# Reading an antibody interface on yeast SYT1

A surface that mixes charged side chains with prolines, small aliphatic groups and aromatic rings asks two things of a binder. It must cover the nonpolar patches closely, and it must offer partners to the polar groups it takes out of water. The site considered here poses this problem on SYT1, an Arf guanine nucleotide exchange factor from Saccharomyces cerevisiae, and the binder is an antibody Fv. All structures and outcomes below are computed predictions, not measurements.

Target sequence: SRRSSSIVNALSSFVNLRSSSLSSSRQQHLQQQQQLQQKLDVSLEDLPPVPAPEFSDSCKDFLIKLAPYGKFIGIILTEKDDEFKKNCLNYLLTNCFEFKNDPLDIALRKLLMFLELPKETQQIDRLIMAFSFAYYKAQKSYSKKKGIECPWSNADQVYFIAFSLLMLHTDYFNPNNKSKMTKHDFVDLVHNDKYSGGNEIPMAVLTYFYENVTAK

Starting antibody: VH: QVQLQESGAGLVKPSETLSLTCGVAGGSFSGYMLSWIRQPPGKGLEWIGEIWHNGTESYNPSLKSRVTISVDTSKSQFSLKLSSVTAADTAVYYCARGHLDYWSGWRPFDSWGQGTLVTVSS VL: DIQMTQSPSILSASVGDRVTITCRASQSISSFLAWYQQKPGKAPTLVIYRASDLESGVPSRFSGTESGTEFTLTISSLQPDDFATYYCQQYFLWPLTFGQGTKLEIK

The two are predicted to dock like this:
């Protein structure tokens, strides 16, 4: 499928972009291992046991140790409510992803090209929350640099829309779903939420997201 | 700069179907919302409906049962069909586009066709 | 449907005058309001979008402001080219709706 092929290509590019913190020899080995992993569609259980963080590890140190796990890094970092792993996830999303001028749907697509979505609801929540804070920070920084108004009120608004887009994608492309969410259903979903500020977003922007998410 | 041009029959008999085509030149459909808007002689503007490049439509509820908007990207055209017309449907019909750009802002109907009068008469 | 109520219906003014036209939305539209100018026999042209942003090529004597659900188009020093009918339009939610128009006439 498109997602599987995109993940393989994205992980190869991700490893190349982050190779500056590894020796040349180890870089090449890790890149090859990640490419094989992507191409063969291996599961997390097929890989060596995940190393525990050492007392002296920085977030960067631990992420280097996780590099052979490729797309599973997100699952590993969200497995439990662990402050160090949360900090590592924040570091990864802030330093290894470039979201600055991306619309949210594109940024979310980039995230999921690199990282496999966890199956457990609490892990999904931790991943999308961390993504939303990193994305909001990037958007605010880009807006300030360009002298334009940030399109987002706060990170919670980003989180709500990001989660809504994920739900839309899952609903729309589920072969067992007989009644797919329409454009009007999606706008109603977002506008009915009074907490997040979704009711401030015009139908045209939400239609833009709907069209892009539901396209193959 | 995008250019829009309406075409179609200027006279339609009551109970028949009004059919118009809008040619779109000088740009892609991506990031644009294409709309039909009408104006009865001497009166104000009424939004009929919209279509996006992926074919998703929305219609004015007052006209929804009688209107179809469609797009043919291979011909750079989109069309309006309004069925069961009466004298009340006599109007100048405009095609227009809205520009959706996440960062540069959202502009409705920044480009309009010149308009075409359609008269509903026996 | 979001109703847009425009006032006045007709405004008589002289060249050089400062004129204002108002438009009220029946509910919040979060600044997603446009102003159009239409001359006889011509299509409307966009003047202001997002309540206060001036469209490219529009003279700086045009400005827009908002306060809650009330929106104002101001022409600071009326020129002969400005005599036209003006429409406001919300683009926050379907159906897109226009005000009934204000005809700006020479006095």
């Amino acid at each position: 499928s498109r997602r599987s092929s995109s993940i393989v290509n994205a992980l190869s590019s991700f490893v190349n972009l982050r190779s500056s913190s590894l020796s040349s020899s180890r870089q090449q080995h890790l890149q090859q291992q990640q490419q094989l992993q992507q191409k063969l569609d291996v599961s997390l259980e097929d890989l060596p046991p995940v190393p525990a963080p050492e007392f002296s590890d920085s977030c960067k140190d631990f992420l280097i140790k996780l590099a052979p796990y490729g797309k599973f890094i997100g699952i590993i970092l969200t497995e439990k409510d662990d402050e160090f792993k949360k900090n590592c996830l924040n570091y990864l999303l802030t330093n290894c992803f470039e979201f600055k001028n991306d619309p949210l749907d594109i940024a979310l697509r980039k995230l999921l090209m690199f990282l496999e979505l966890p199956k457990e609801t609490q892990q999904i929540d931790r991943l999308i929350m961390a993504f939303s804070f990193a994305y909001y920070k990037a958007q605010k920084s880009y807006s300030k640099k360009k002298g334009i108004e940030c399109p987002w009120s706060n990170a919670d608004q980003v989180y709500f829309i990001a989660f809504s887009l994920l739900m839309l994608h899952t609903d729309y492309f589920n072969p067992n779903n007989k009644s797919k969410m329409t454009k009007h259903d999606f706008v109603d979903l977002v506008h009915n939420d009074k907490y997040s500020g979704g009711n401030e977003i015009p139908m045209a922007v939400l239609t833009y997201f709907y069209e892009n998410v539901t396209a193959k | 700069q995008v250019q829009l041009q309406e075409s179609g029959a200027g006279l339609v008999k009551p109970s028949e179907t009004l059919s118009l085509t809008c040619g779109v030149a000088g740009g892609s459909f991506s990031g644009y919302m294409l709309s039909w808007i009408r104006q009865p002689p001497g009166k104000g503007l009424e939004w009929i409906g919209e279509i996006w490049h992926n074919g998703t439509e929305s219609y004015n509820p007052s006209l929804k049962s009688r209107v179809t908007i469609s797009v043919d990207t291979s011909k750079s055209q989109f069309s309006l069909k309004l069925s069961s017309v009466t004298a009340a449907d006599t109007a100048v019909y405009y095609c227009a586009r809205g520009h959706l750009d996440y960062w540069s802002g959202w502009r409705p109907f920044d480009s309009w066709g010149q308009g075409t009068l359609v008269t509903v008469s026996s | 449907d979001i109703q847009m109520t425009q006032s006045p219906s007709i405004l008589s003014a002289s060249v050089g005058d400062r004129v204002t036209i108002t438009c009220r939305a029946s509910q919040s539209i979060s600044s997603f309001l446009a102003w159009y100018q239409q001359k006889p026999g011509k299509a409307p042209t966009l003047v202001i979008y997002r309540a206060s942003d001036l469209e490219s090529g529009v003279p700086s004597r045009f400005s827009g402001t908002e306060s809650g659900t009330e929106f104002t188009l101001t022409i600071s020093s009326l020129q002969p080219d400005d005599f036209a009918t003006y429409y406001c339009q919300q683009y926050f939610l379907w159906p897109l709706t226009f005000g009934q128009g204000t005809k700006l006439e020479i006095k």

Numbering runs sequentially along each chain, without an antibody numbering scheme. Antibody residues carry the prefix VH or VL, and all others belong to the target. Each mutant is made from, and compared with, the baseline, meaning the best design so far.

In the starting model, CDR-H2 faces target K183, T207, Y208 and E211. CDR-H3 reaches the region around target Q139, Y142 and P151, while CDR-L3 lies against target H184, V187, P202 and M203.

## CDR-L3 and the patch around target M203

Q: What does VL W94L do to the starting design?

A: It is predicted to be very harmful. VL W94 rests against target K183, H184, V187 and M203, whereas the leucine mutant has no reliable docked position. Leucine is also hydrophobic, but it is smaller and lacks a flat ring, so it probably cannot span the same patch. The baseline keeps tryptophan.

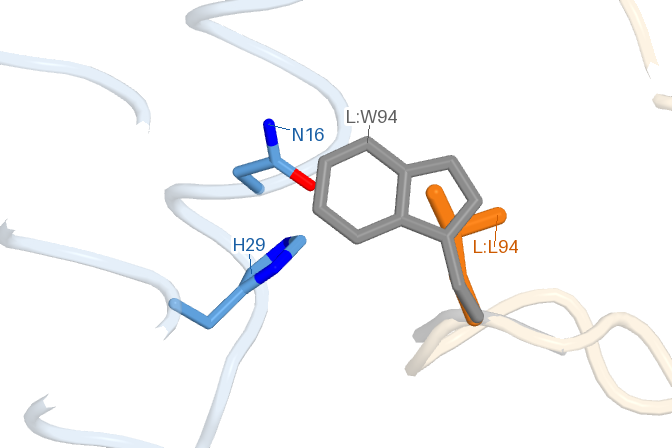
VL W94L with target N16 and H29, the old binder laid onto the new pose, showing the old side chain in gray, the new one in orange and target residues in blue. These views use one predicted model apiece and draw its polar contacts as dashes; the text follows the consensus of the predictions, so the two can differ.

## CDR-L2 at the rim

Q: How does the design fare with VL D53Q?

A: This substitution is expected to hurt badly, and it is dropped. VL D53 has no consistent contact with the target, yet exchanging its acid for a longer, neutral amide leaves the antibody's placement uncertain. The contacts do not explain the loss.

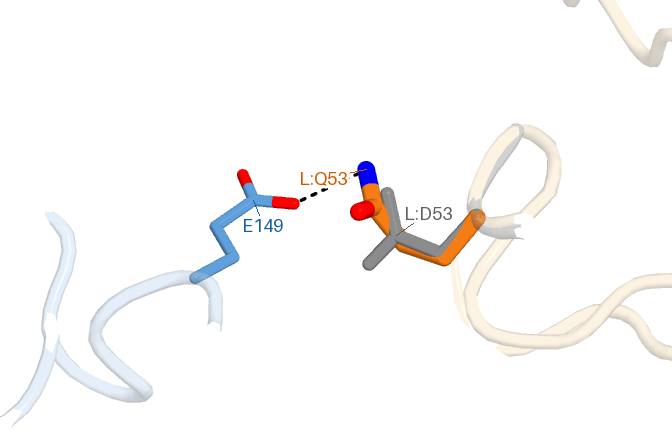
VL D53Q with target E149, the old binder laid onto the new pose.

Q: What about an aromatic ring at the same position, VL D53Y?

A: It is predicted to be harmful. Tyrosine adds bulk where aspartate had no steady partner, and again no convincing complex emerges. Without one, no particular clash can be blamed. The starting design remains the baseline.

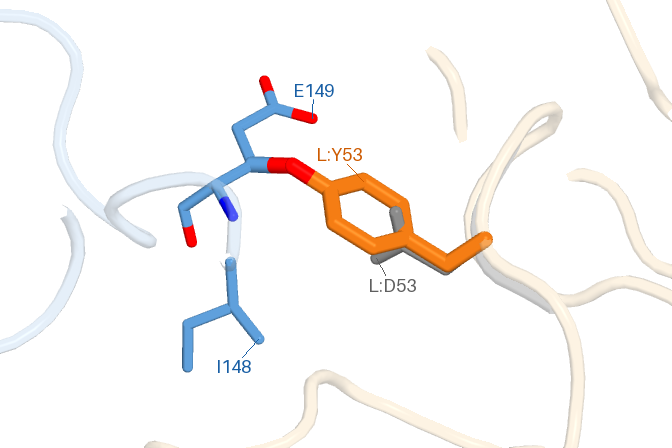
VL D53Y with target I148 and E149, the old binder superimposed on the new pose.

Q: How does VL D53H compare with the baseline?

A: It is predicted to be helpful, and it is carried forward. Where aspartate made no lasting contact, histidine just grazes target E149. Removing a negative charge near a glutamate could be favorable, but glutamine and tyrosine remove it too, and both fare worse than aspartate. Something particular to histidine, perhaps its compact ring or its ability to take up a proton, may matter, although so faint a contact cannot settle this.

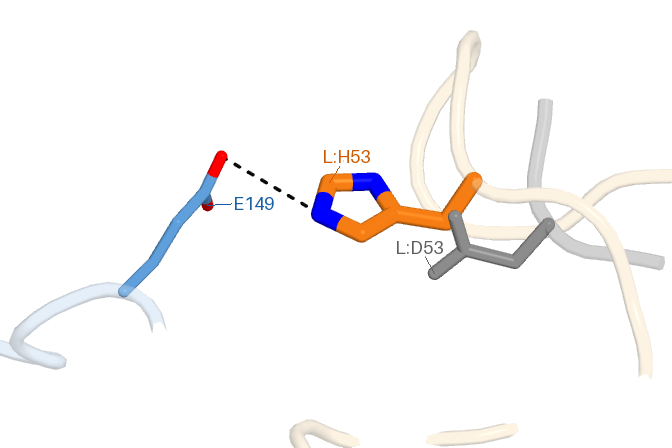
VL D53H with target E149.

## CDR-H2 and neighboring CDR-H3

Q: What follows from the paired substitutions VH T56A/S58Q?

A: The pair is expected to hurt greatly and is not kept. In the baseline's CDR-H2, VH T56 hydrogen-bonds to target E211 and VH S58 to target K183. The mutant cannot be placed with confidence. Alanine removes one hydroxyl and glutamine replaces the other with a longer amide, so the loss of these short polar links is a plausible cause. Neither substitution can be blamed alone.

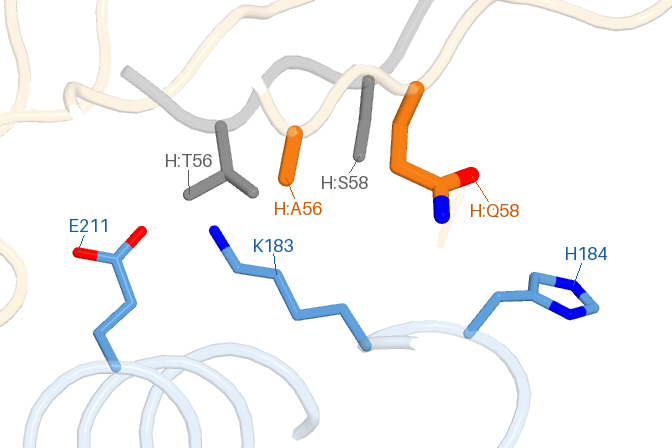
VH T56A/S58Q with target K183, H184 and E211.

Q: What happens when two tryptophans become valines in VH W52V/W103V?

A: The pair is predicted to be harmless, with no clear gain, so the baseline stands. VH W52 in CDR-H2 lies against target T207 and E211, while its replacement meets Y208. VH W103 in CDR-H3 touches target N101, Q139, Y142 and I148, and valine retains only Y142.

The antibody also shifts. The salt bridge from VH E50 to target K183 disappears, as do the hydrogen bonds from VH T56 and VH S58. In exchange, VH N54 touches target Y208 and hydrogen-bonds to N212, and VH T56 meets target T207. These new contacts may offset the losses, so the result does not show that either ring is idle in the original pose.

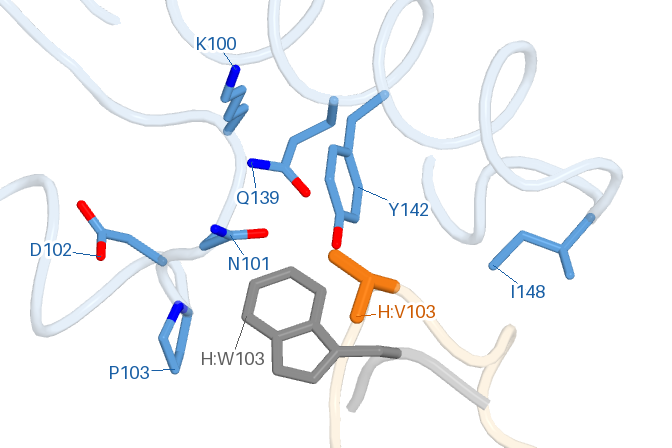
VH W103V with nearby target residues, including N101, Q139, Y142 and I148.

Q: Each side chain loses one carbon in VH T56S/E57D. What is the result?

A: This pair is expected to help greatly, and the mutant becomes the baseline. VH T56 hydrogen-bonds only to target E211, while serine keeps that bond, packs against E211 and also bonds to K183. VH E57 merely brushes target K183, while aspartate engages it through a backbone hydrogen bond.

The gain comes despite the loss of the salt bridge between VH E50 and target K183. Smaller side chains may let the loop settle more snugly against the two charged target residues, although the credit belongs to the pair.

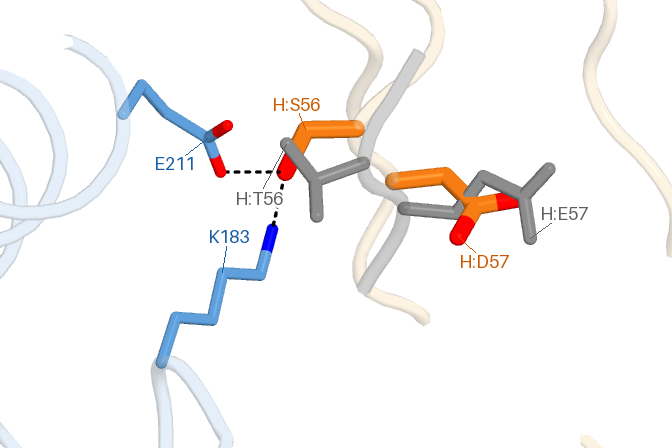
VH T56S/E57D with target K183 and E211.

Q: How does VH S56I/D57E affect this baseline?

A: It is predicted to be strongly harmful, so serine and aspartate stay. Isoleucine lies against target T207 and E211 but has no hydroxyl to make serine's two hydrogen bonds. With glutamate restored, the backbone bond to target K183 fades to a glancing contact.

Hydrogen bonds also vanish between VH N54 and target E211, VH S58 and target K183, and VH Y102 and target Y135. VH N54 now simply packs against E211, and VH Y102 gains contact with target V205 and a bond to the backbone of target L104. These additions apparently cannot make up for the disrupted polar network.

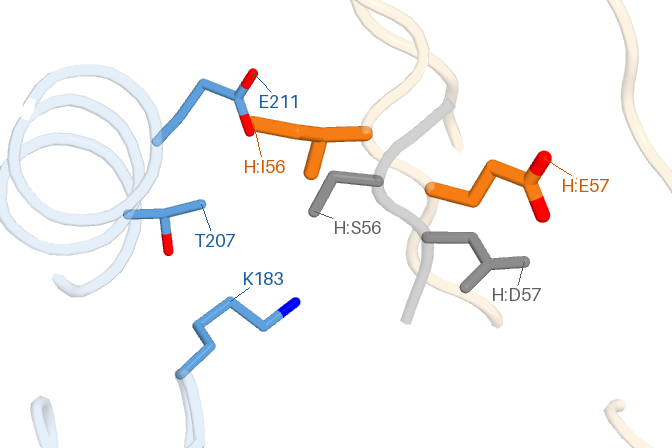
VH S56I/D57E with target K183, T207 and E211.

## CDR-H3 and CDR-L1 around target P202

Q: What is the effect of VH W106F in CDR-H3?

A: It is predicted to be harmless but no better, and it is not adopted. Tryptophan contacts target A204, and phenylalanine covers both P202 and A204. Elsewhere, contacts form between VH N54 and target E211, VH L100 and target V205, and VH Y102 and target D102. However, VH W52 loses target Y208, and VH W103 loses target Q139 and I148. The smaller ring fits, and the gains and losses seem to cancel.

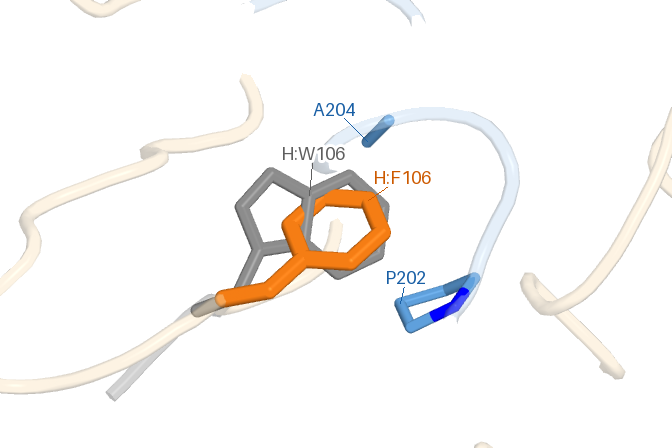
VH W106F with target P202 and A204.

Q: How does VL S30H in CDR-L1 fare?

A: It is expected neither to help nor to hurt, and the baseline keeps serine. Both side chains lie against target E200, and histidine adds a hydrogen bond to the backbone of target N199. VH M33 gains contact with target A204 and VH W106 with target P202, while VH W103 loses target P151. A hydrogen bond at the edge of an interface may be worth little, because it replaces bonds to water.

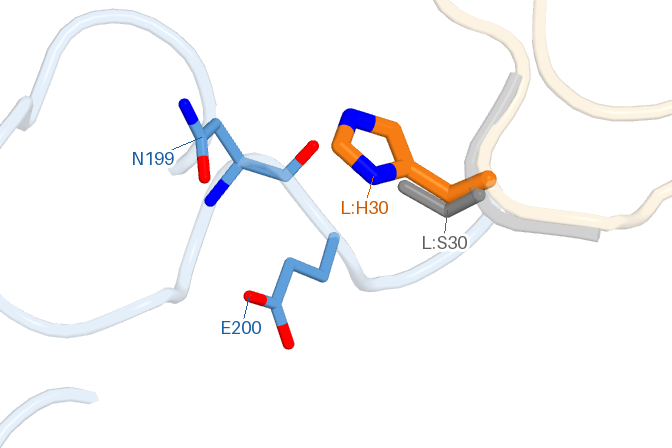
VL S30H with target N199 and E200.

Q: What is the effect of VH W106Y?

A: This substitution is predicted to be helpful and joins the baseline. Tyrosine covers target P202 as well as A204, where tryptophan meets only A204. VH L100 also gains contact with target V205, and VH Y102 packs against target Q139.

Phenylalanine reaches the same two residues without a benefit, so touching P202 cannot be the whole reason. Tyrosine may do better because its neighbors keep their contacts, or because its hydroxyl suits a partly exposed position. No hydrogen bond from that hydroxyl to the target appears.

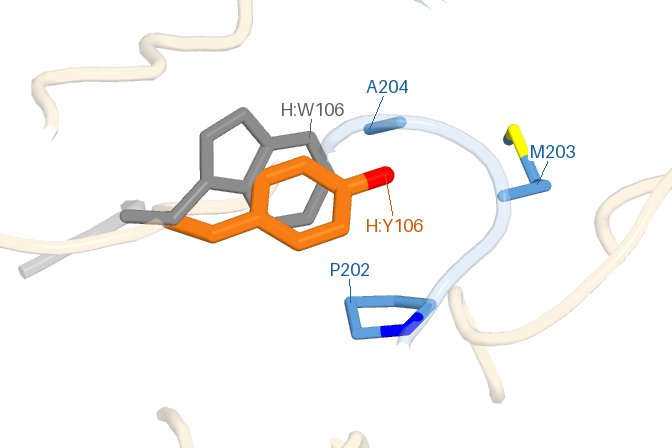
VH W106Y with target P202, M203 and A204.

## CDR-H2 against the helix at target Y208

Q: Does the same exchange in CDR-H2, VH W52Y, help or hurt?

A: It is expected to hurt, so tryptophan remains. In this baseline, VH W52 spans target A204, T207 and Y208, while tyrosine meets only E211. VH S56 stops packing against target E211, and VH L100 trades target V205 and Y208 for A204. VH S58 gains a hydrogen bond to target H184, and VH Y102 reaches target F209.

The broad indole probably fits this helix face better in the present pose. It need not be indispensable, since valine is tolerated in VH W52V/W103V, though with an earlier baseline and a shifted pose.

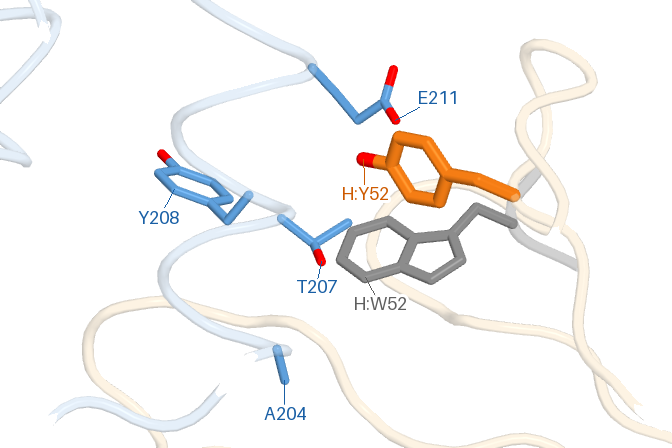
VH W52Y with target A204, T207, Y208 and E211.

## The VL contacts with target E149 and M203

Q: What does VL R50K in CDR-L2 do?

A: It is predicted to be harmless, and the baseline is unchanged. Arginine forms a salt bridge with target E149, which lysine scarcely reaches. The exact geometry of this bridge seems to matter little, perhaps because lysine still supplies a positive charge nearby.

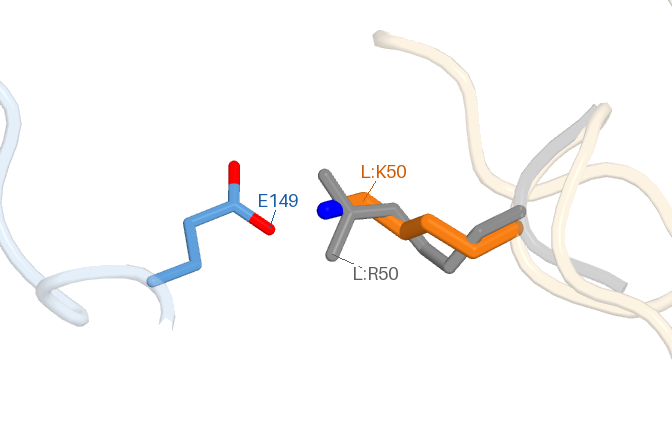
VL R50K with target E149.

Q: How does the design respond to VL W94Q in CDR-L3?

A: The substitution is predicted to be very harmful and is not kept. Tryptophan still covers target K183, H184, V187 and M203 in the baseline, and with glutamine the model finds no dependable arrangement. A polar replacement thus fails as the aliphatic leucine does, which suggests that this patch favors a large, flat ring.

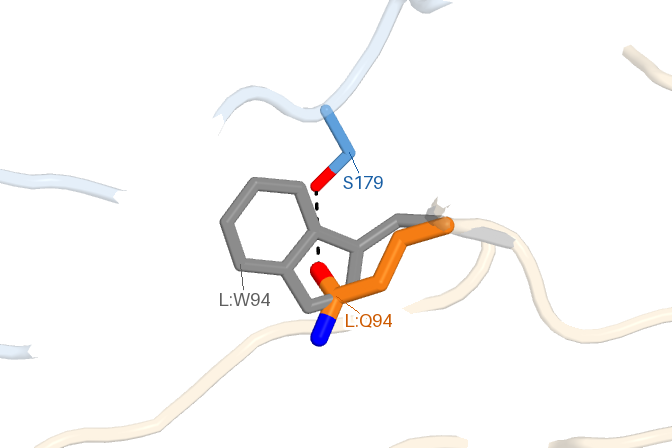
VL W94Q with target S179, the old binder laid onto the new pose.

## The whole interface

The best design carries VH T56S/E57D/W106Y and VL D53H. Together these substitutions are predicted to be very helpful relative to the start, and the interface is modelled with confidence.

Best design: VH: QVQLQESGAGLVKPSETLSLTCGVAGGSFSGYMLSWIRQPPGKGLEWIGEIWHNGSDSYNPSLKSRVTISVDTSKSQFSLKLSSVTAADTAVYYCARGHLDYWSGYRPFDSWGQGTLVTVSS VL: DIQMTQSPSILSASVGDRVTITCRASQSISSFLAWYQQKPGKAPTLVIYRASHLESGVPSRFSGTESGTEFTLTISSLQPDDFATYYCQQYFLWPLTFGQGTKLEIK

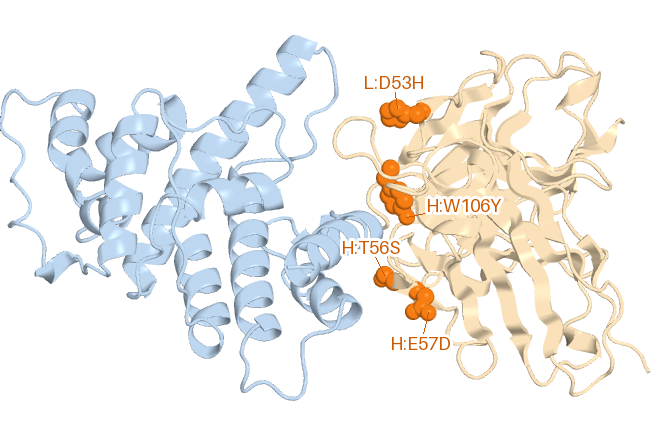
The whole final complex, with the target in pale blue, the antibody in pale orange and the side chains that differ from the start as orange spheres.

The predictions favor aromatic cover for this target's nonpolar patches: tryptophan at VL 94 against target V187 and M203, tryptophan over tyrosine at VH 52 along target A204, T207 and Y208, and tyrosine at VH 106 over target P202 and A204. VL F92 and VH Y102 also make extensive modelled contacts, though neither is varied here. VH W103 packs broadly but appears replaceable when VH 52 also becomes valine.

Beside target K183 and E211, the predictions favor short polar residues, with serine, aspartate and serine at VH 56 to 58. Near target E149, they prefer histidine at VL 53, for unclear reasons, and accept arginine or lysine at VL 50. VL 30 tolerates serine or histidine.

They argue against leucine or glutamine at VL 94, glutamine or tyrosine at VL 53, and paired CDR-H2 changes that remove the hydroxyl at VH 56 while lengthening a nearby side chain.